The starting design was a nanobody modeled against an S24 family peptidase from Muribaculaceae, possibly a single domain of it.

Target: CERFPVITTFPAYDFTIKIEGDSMAPDYLSGDELACRFVDDPANIKWGEPHILDTRDGVVFKIPYFGGDQIMCRSINPDGPSFLVDCADVLHVASIVGFTRQLQP

Starting nanobody: QVQLQESGGGLVQAGGSLRLSCKASGITVSSKNMTWYRQAPGKERELVALISISGSTRTVDSVKGRFTISRDNVQNTVYLEMNNLKPEDTAVYYCNANTGNDEDNYWGQGTQVTVSS

Predicted structure:
Amino acid sequence: CERFPVITTFPAYDFTIKIEGDSMAPDYLSGDELACRFVDDPANIKWGEPHILDTRDGVVFKIPYFGGDQIMCRSINPDGPSFLVDCADVLHVASIVGFTRQLQP
Amino acid sequence: QVQLQESGGGLVQAGGSLRLSCKASGITVSSKNMTWYRQAPGKERELVALISISGSTRTVDSVKGRFTISRDNVQNTVYLEMNNLKPEDTAVYYCNANTGNDEDNYWGQGTQVTVSS
């Protein structure tokens, strides 16, 4: 099982991260490897689209919605969690430019 | 073992009020994001109200001004006060507790709210 495939056909990206859990199913499954690009300007956040948020309390992969001084994070999976993150606690935000998926053995 | 038990649902006439309770065991409500969701027949489950670990609250626009979420740390219970109820509020209401981590995400079994016209 490959742990880090070369992603040469994606748009430019800054890092990859492997998804744990199913809160973004069915669009994204546990084990998917996301190719991510930092969003340097908060004005470039595409609200309602999946993003990685690096927060004081950990890294989450969710759909952000604008909430003034907070971000509402929602899951694609109806059984997944929803929560607020204070903007002051967000260290980095990244958009998803592609992903790879391994089939389970 | 974590359990969330919703109660307080029932049948009420439009314009009426209900207070839903979500009693938690196995977790402390002040250490989790607590949310209320609802699901009407044939529709996807939708967020209604949220109280964060820090105590910040939010409600969706469709219930803004009518519903209030609160928590009682002594009783380890979260409430949803619903006022000026409308037939479109008819749904099964679910309580959720989470920390944003997919592995730390708990659901109750739901309580039915029916608003008659």
């Amino acid at each position: 099982c490959e742990r880090f495939p070369v992603i040469t056909t994606f748009p430019a990206y800054d890092f990859t991260i492997k998804i744990e859990g199913d809160s973004m199913a069915p669009d994204y499954l546990s084990g998917d490897e996301l190719a991510c690009r930092f969003v340097d300007d908060p004005a470039n956040i595409k609200w309602g689209e999946p993003h990685i948020l690096d927060t004081r309390d950990g890294v989450v992969f969710k759909i952000p919605y604008f909430g003034g001084d907070q971000i509402m994070c929602r899951s694609i999976n109806p059984d997944g969690p929803s929560f607020l993150v204070d903007c002051a606690d967000v260290l980095h935000v990244a958009s998803i430019v592609g992903f790879t998926r391994q089939l389970q053995p | 073992q974590v359990q969330l038990q919703e109660s307080g649902g029932g049948l009420v006439q439009a314009g009426g009020s209900l207070r839903l309770s979500c009693k938690a065991s196995g977790i402390t409500v002040s250490s989790k994001n607590m949310t209320w969701y609802r699901q009407a027949p044939g529709k996807e489950r939708e967020l209604v109200a949220l109280i964060s670990i820090s105590g910040s609250t939010r409600t969706v626009d469709s219930v803004k001004g009518r519903f209030t979420i609160s928590r009682d740390n002594v009783q380890n219970t979260v409430y949803l006060e619903m006022n000026n109820l409308k037939p479109e509020d008819t749904a099964v209401y679910y309580c959720n507790a989470n920390t944003g981590n997919d592995e730390d995400n708990y659901w109750g079994q739901g309580t039915q709210v029916t608003v008659s016209s």

Numbering runs sequentially along each chain rather than by an antibody scheme. All structures and binding changes here were computed, not measured.

The nanobody lay along the target's loop and strand from D79 to L84. Its framework residues Y37, R45 and W107 held target S82 and D79, while L47 covered target M72 and R74. CDR1 touched target F83, CDR2 reached target Q70 and L84, and CDR3 ran across target P81 toward S23 and K62.

## Trial 1: CDR2 and CDR3

Modeling suggested that, upon L50F/G100T/D102Y/N105S, the binder lost much of its affinity. Binder L50 had rested on target F83 and L84, and binder D102 had paired with target K62. The variant had no reliable placement, so the responsible swap was unclear.

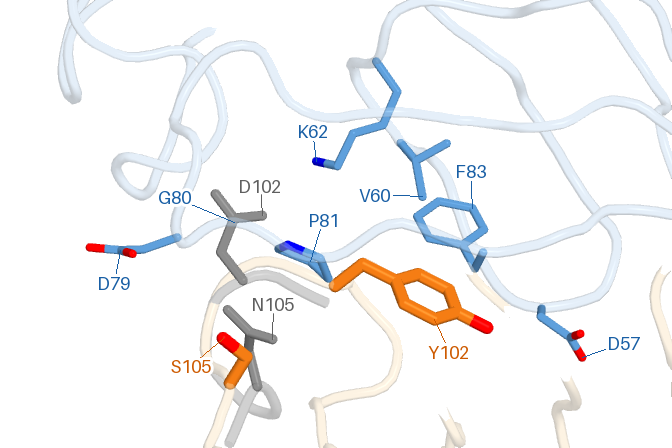
D102Y and N105S near target K62, D79 and P81, with old side chains gray, new ones orange and target residues blue. The close-ups each come from a single predicted structure, whose polar contacts are dashed; the text goes by what most predictions agree on, which may be fewer bonds.

## Trial 2: CDR1 and CDR3

With N33R/G100N, predicted binding came out far weaker than for the parent sequence. Binder N33 had leaned on target F83, which binder G100 only grazed. Polar bulk may have suited that aromatic neighborhood poorly, but the complex was too uncertain to tell.

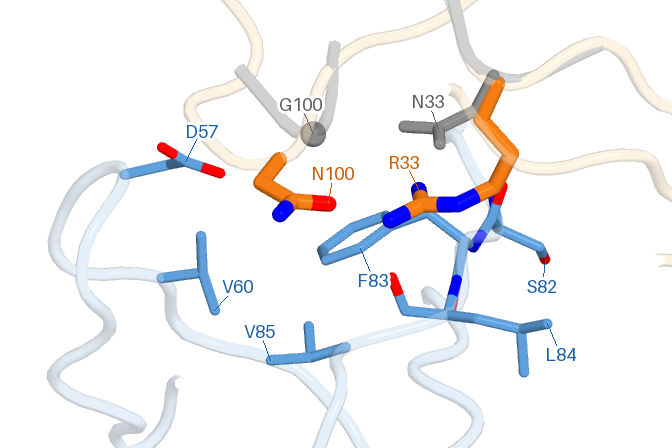
G100N and N33R overlaid on the parent's pose, near target V60 and F83.

## Trial 3: CDR2 and CDR3

The binder was changed by L50N/R58Q/D102E/N105Q, with no net effect on predicted binding. The pose shifted. Binder N50 added a hydrogen bond to the target L84 backbone, and Q105 kept the old contacts. Binder Q58, E102 and R45 lacked the earlier salt bridges, so none of those pairings appeared indispensable.

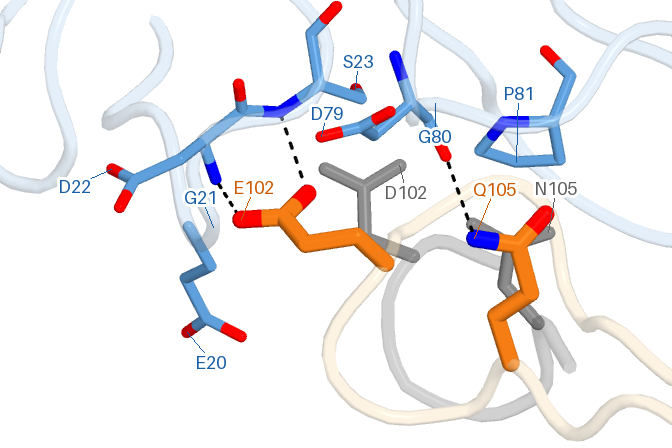
D102E and N105Q near target D22, S23, D79 and P81.

## Trial 4: CDR1 and CDR3

Modeling suggested that N33L/G100S cost the binder much of its affinity. Both positions bordered target F83, and no dependable pose emerged. A greasy side chain at 33 might have been expected to suit that ring, but the accompanying serine left its own effect unknown.

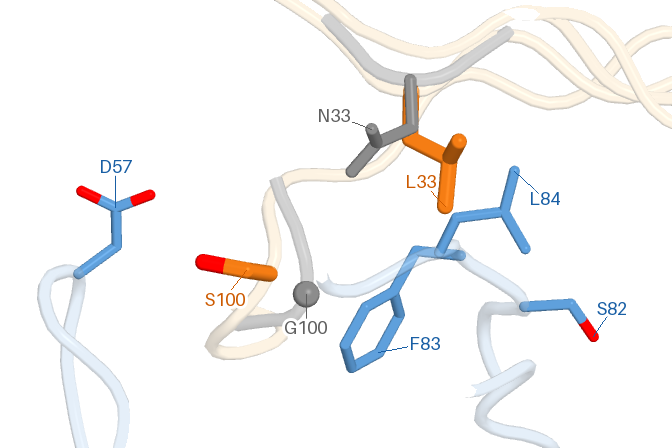
G100S and N33L overlaid on the parent's pose, near target D57 and F83.

## Trial 5: CDR2

With S54Y, predicted binding came out about equal to the parent's. Binder S54 had lacked a steady partner, whereas the tyrosine lay against target R56 and hydrogen-bonded to target D57. The extra reach brought no clear benefit, and the swap was not kept.

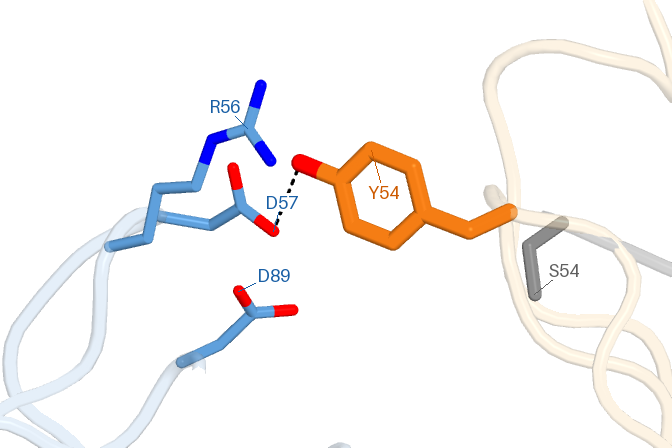
S54Y near target R56, D57 and D89.

## Trial 6: CDR3

The swaps N98R/D102Y brought a severe impairment of predicted binding. Binder N98 had sat against target P81 and hydrogen-bonded to the target S82 backbone. A long arginine may not have fitted there, though the model could not place this variant and the tyrosine might have contributed.

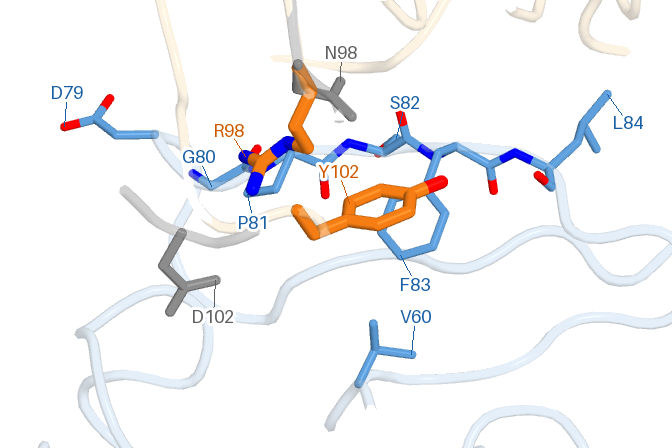
D102Y and N98R overlaid on the parent's pose, near target P81, S82 and F83.

## Trial 7: CDR2

Modeling suggested that, upon S56G, the binder retained its affinity. The serine's hydrogen bond to target Q70 disappeared, while binder L50 gained contact with target M72 and S82. That bond was probably worth little or was easily compensated.

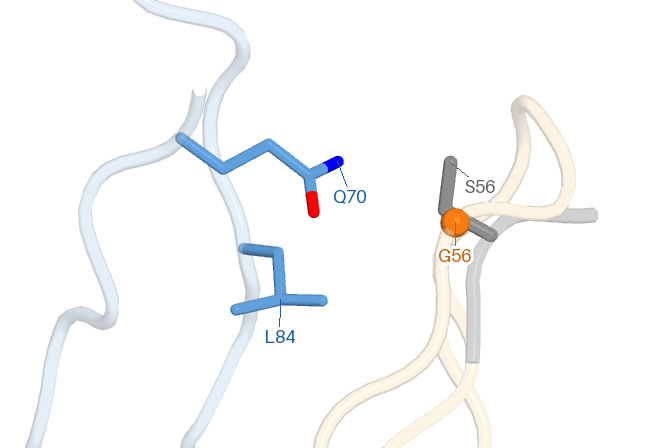
S56G near target Q70 and L84.

## Trial 8: All three CDRs

With N33Y/L50M/R58K/D102G, predicted binding came out weaker than the parent's. Lysine kept the charge of binder R58 but not the guanidinium suited to bridging target G67, D69 and Q70, and glycine removed the partner of target K62. Without a trustworthy pose, neither could be blamed.

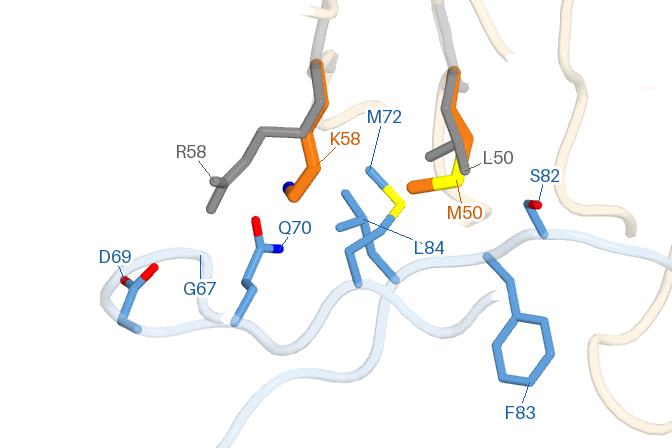
R58K and L50M overlaid on the parent's pose, near target D69, Q70, M72 and L84.

## Trial 9: CDR3

The binder was changed by D102F, with no net effect on predicted binding. The aspartate had bonded to target S23 and K62, but sat close to the like-charged target D22. Phenylalanine instead lay against target D22, S23, D79 and G80. Packing and relief from repulsion plausibly offset the lost polar bonds. The starting design remained the parent.

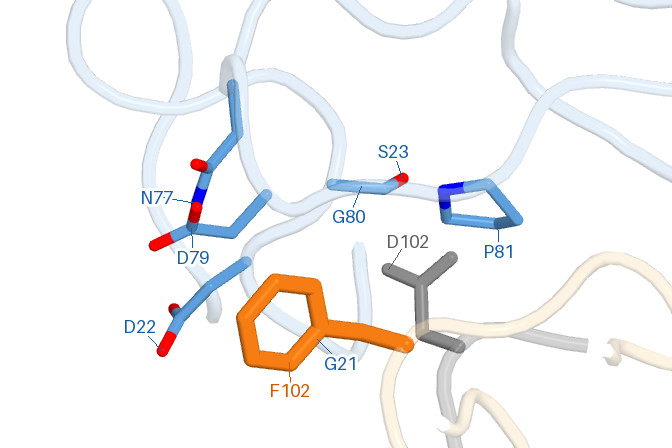
D102F near target D22, S23, D79 and G80.

## Trial 10: CDR1

Modeling suggested that, upon N33H, the binder gained affinity. Like asparagine, histidine contacted target F83, perhaps fitting it better with a compact, flat ring. Elsewhere, binder L50 reached target M72, and binder S54 and S56 bonded to target D86, with S56 releasing target Q70. This variant became the parent.

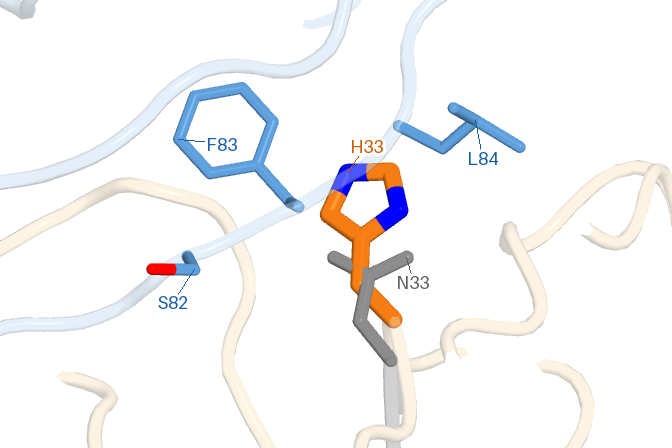
N33H near target S82, F83 and L84.

## Trial 11: CDR2

With S54Y/T57Y, predicted binding came out stronger than the parent's. Binder Y54 traded the serine's bond to target D86 for packing and hydrogen bonds with target R56 and D57. Binder Y57 bonded to target Q70 through its own backbone, where threonine had made only glancing contact. S54Y had been neutral earlier, so the gain may have depended on H33 or Y57. Both swaps were carried forward.

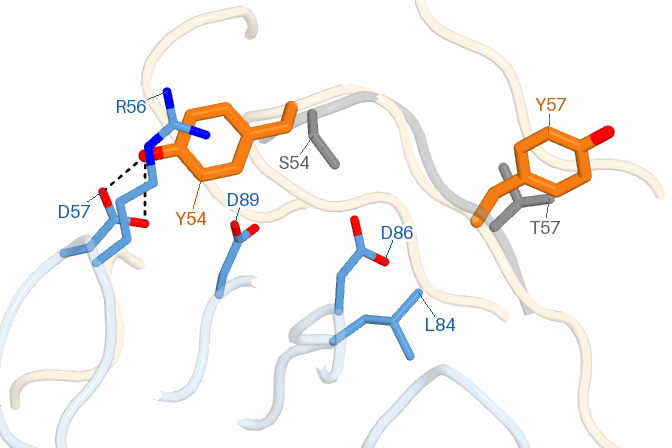
S54Y and T57Y near target R56, D57, L84 and D86.

## Trial 12: CDR2 and CDR3

The swaps Y54E/N98I sharply impaired predicted binding. Glutamate replaced the ring with a negative charge near target D57 and D86, while isoleucine removed the amide that had faced target S82. Either could have hurt, and no convincing pose was found.

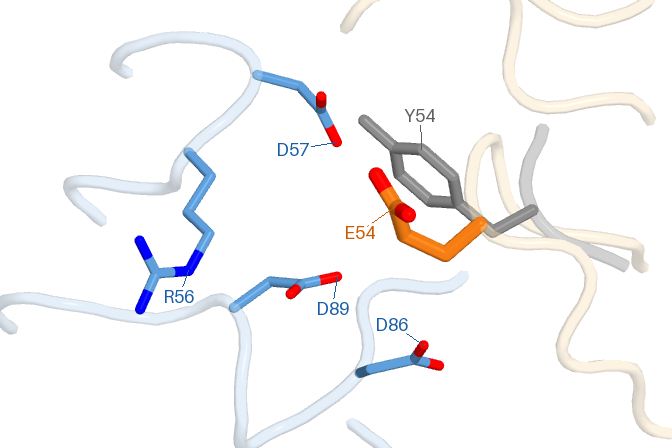
Y54E near target R56, D57 and D86.

## Trial 13: CDR2 and CDR3

Modeling suggested that the binder kept its affinity upon Y57T/G100A. The restored threonine preserved the backbone bond to target Q70, so that bond did not require tyrosine. Binder A100 touched target F83, showing room for a small nonpolar side chain. The parent stayed unchanged.

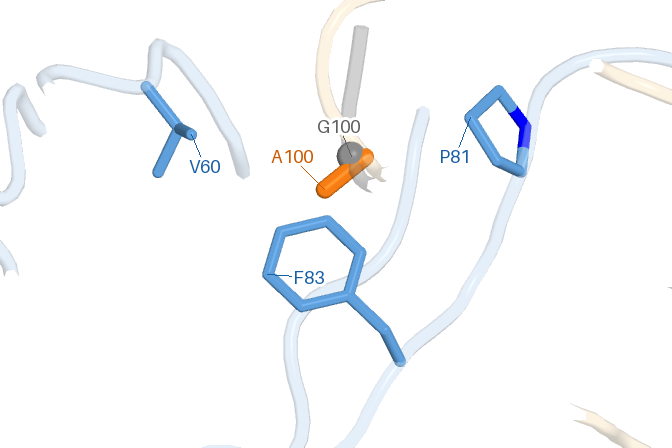
G100A near target V60, P81 and F83.

## Trial 14: CDR2 and CDR3

With S52I/R58Y/D102K/N105M, predicted binding came out far weaker than the parent's. Binder S52 and R58 had both contacted target L84, so a branched chain and a ring may have crowded it. Lysine also reversed the charge at binder position 102. The pose was too uncertain to separate these effects.

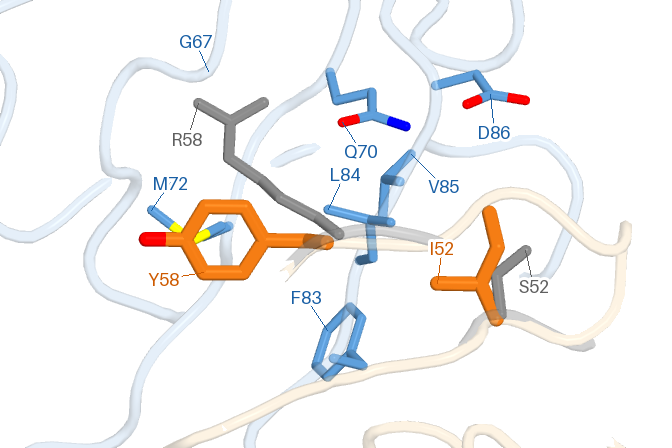
R58Y and S52I overlaid on the parent's pose, near target Q70, M72 and L84.

## Trial 15: CDR1, CDR2 and CDR3

The binder was changed by K32L/S56R/R58L/G100M, and predicted binding was enhanced. Where serine had only hydrogen-bonded to target D86, binder R56 formed salt bridges with target D69 and D86. Binder L58 gave up arginine's hydrogen bonds but still covered target G67 and L84. Binder M100 filled space against target D57, V60 and F83, while position 32 still made no steady contact.

Better charge pairing and added nonpolar packing were plausible explanations, though no swap was tested alone. The whole set passed into the parent.

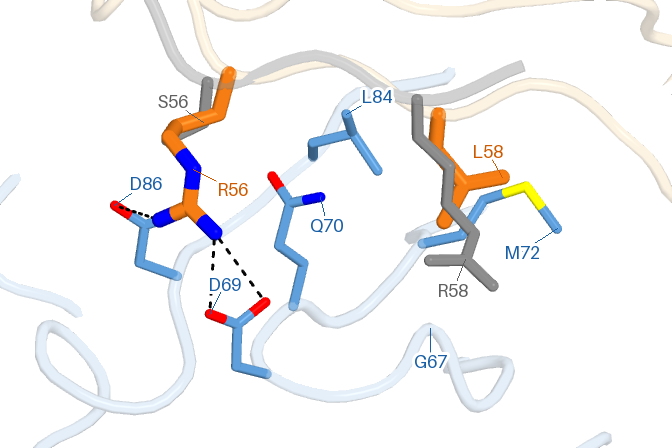
R58L and S56R near target D69, Q70, L84 and D86.

## Trial 16: CDR2 and CDR3

Modeling suggested that, upon R56N/N98L, the binder lost much of its affinity. Neutral asparagine could not replace arginine's salt bridges to target D69 and D86, nor could a leucine side chain bond to target S82. The model gave no credible arrangement for the variant.

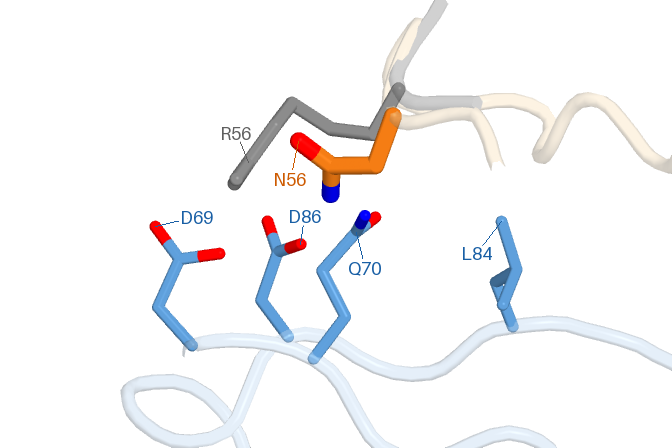
R56N overlaid on the parent's pose, near target D69, Q70 and D86.

## Trial 17: CDR2 and CDR3

With R56S/N98I, predicted binding came out far weaker than the parent's. Binder S56 kept only a hydrogen bond to target D86. Binder I98 touched target P81 and F83 but lost the S82 backbone bond. Binder M100 also left target V60 and F83, and binder Y57 released target Q70. Serine had served at 56 in earlier parents, which cast suspicion on N98I without isolating it.

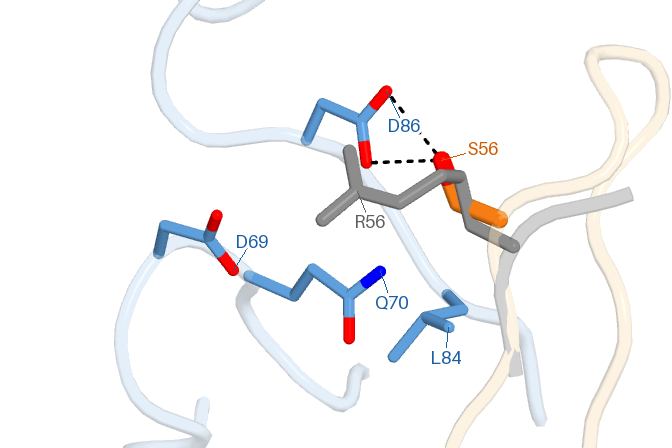
R56S near target D69, Q70 and D86.

## What this target wants

The best design came from trial 15 and carried K32L/N33H/S54Y/S56R/T57Y/R58L/G100M. Its interface was confidently modeled, and its predicted binding was far stronger than at the start.

Final nanobody: QVQLQESGGGLVQAGGSLRLSCKASGITVSSLHMTWYRQAPGKERELVALISIYGRYLTVDSVKGRFTISRDNVQNTVYLEMNNLKPEDTAVYYCNANTMNDEDNYWGQGTQVTVSS

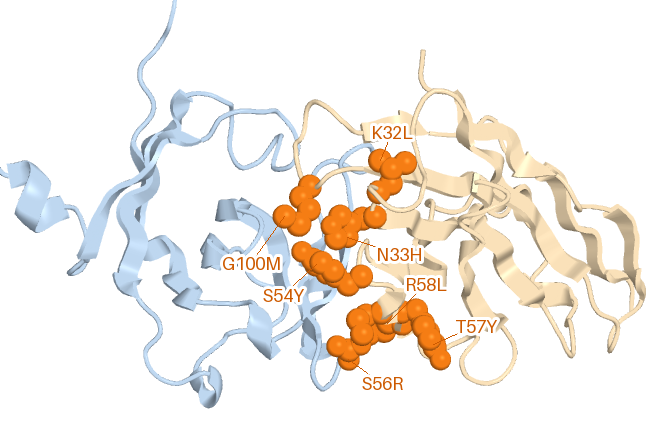
The final complex, with the target pale blue, the binder pale orange and side chains differing from the start as orange spheres.

The predictions favored polar anchors along target D79 to S82, supplied by binder T35, Y37, R45, N98, N105 and W107. Around target M72, F83 and L84, they favored histidine at binder position 33, the only swap to help on its own, and the best design packed L47, L50, L58 and M100 nearby. At the rim, it offered arginine at 56 to target D69 and D86, and tyrosine at 54 to target R56 and D57. Binder position 102 was more permissive, accepting phenylalanine as well as aspartate.

The predictions argued most against replacing binder N98, since arginine, isoleucine and leucine always accompanied large losses. Threonine, asparagine or serine at 100, and arginine, leucine or tyrosine at 33, also appeared only in designs predicted to bind more weakly. All of these came with other swaps, so they remain cautions rather than firm rules.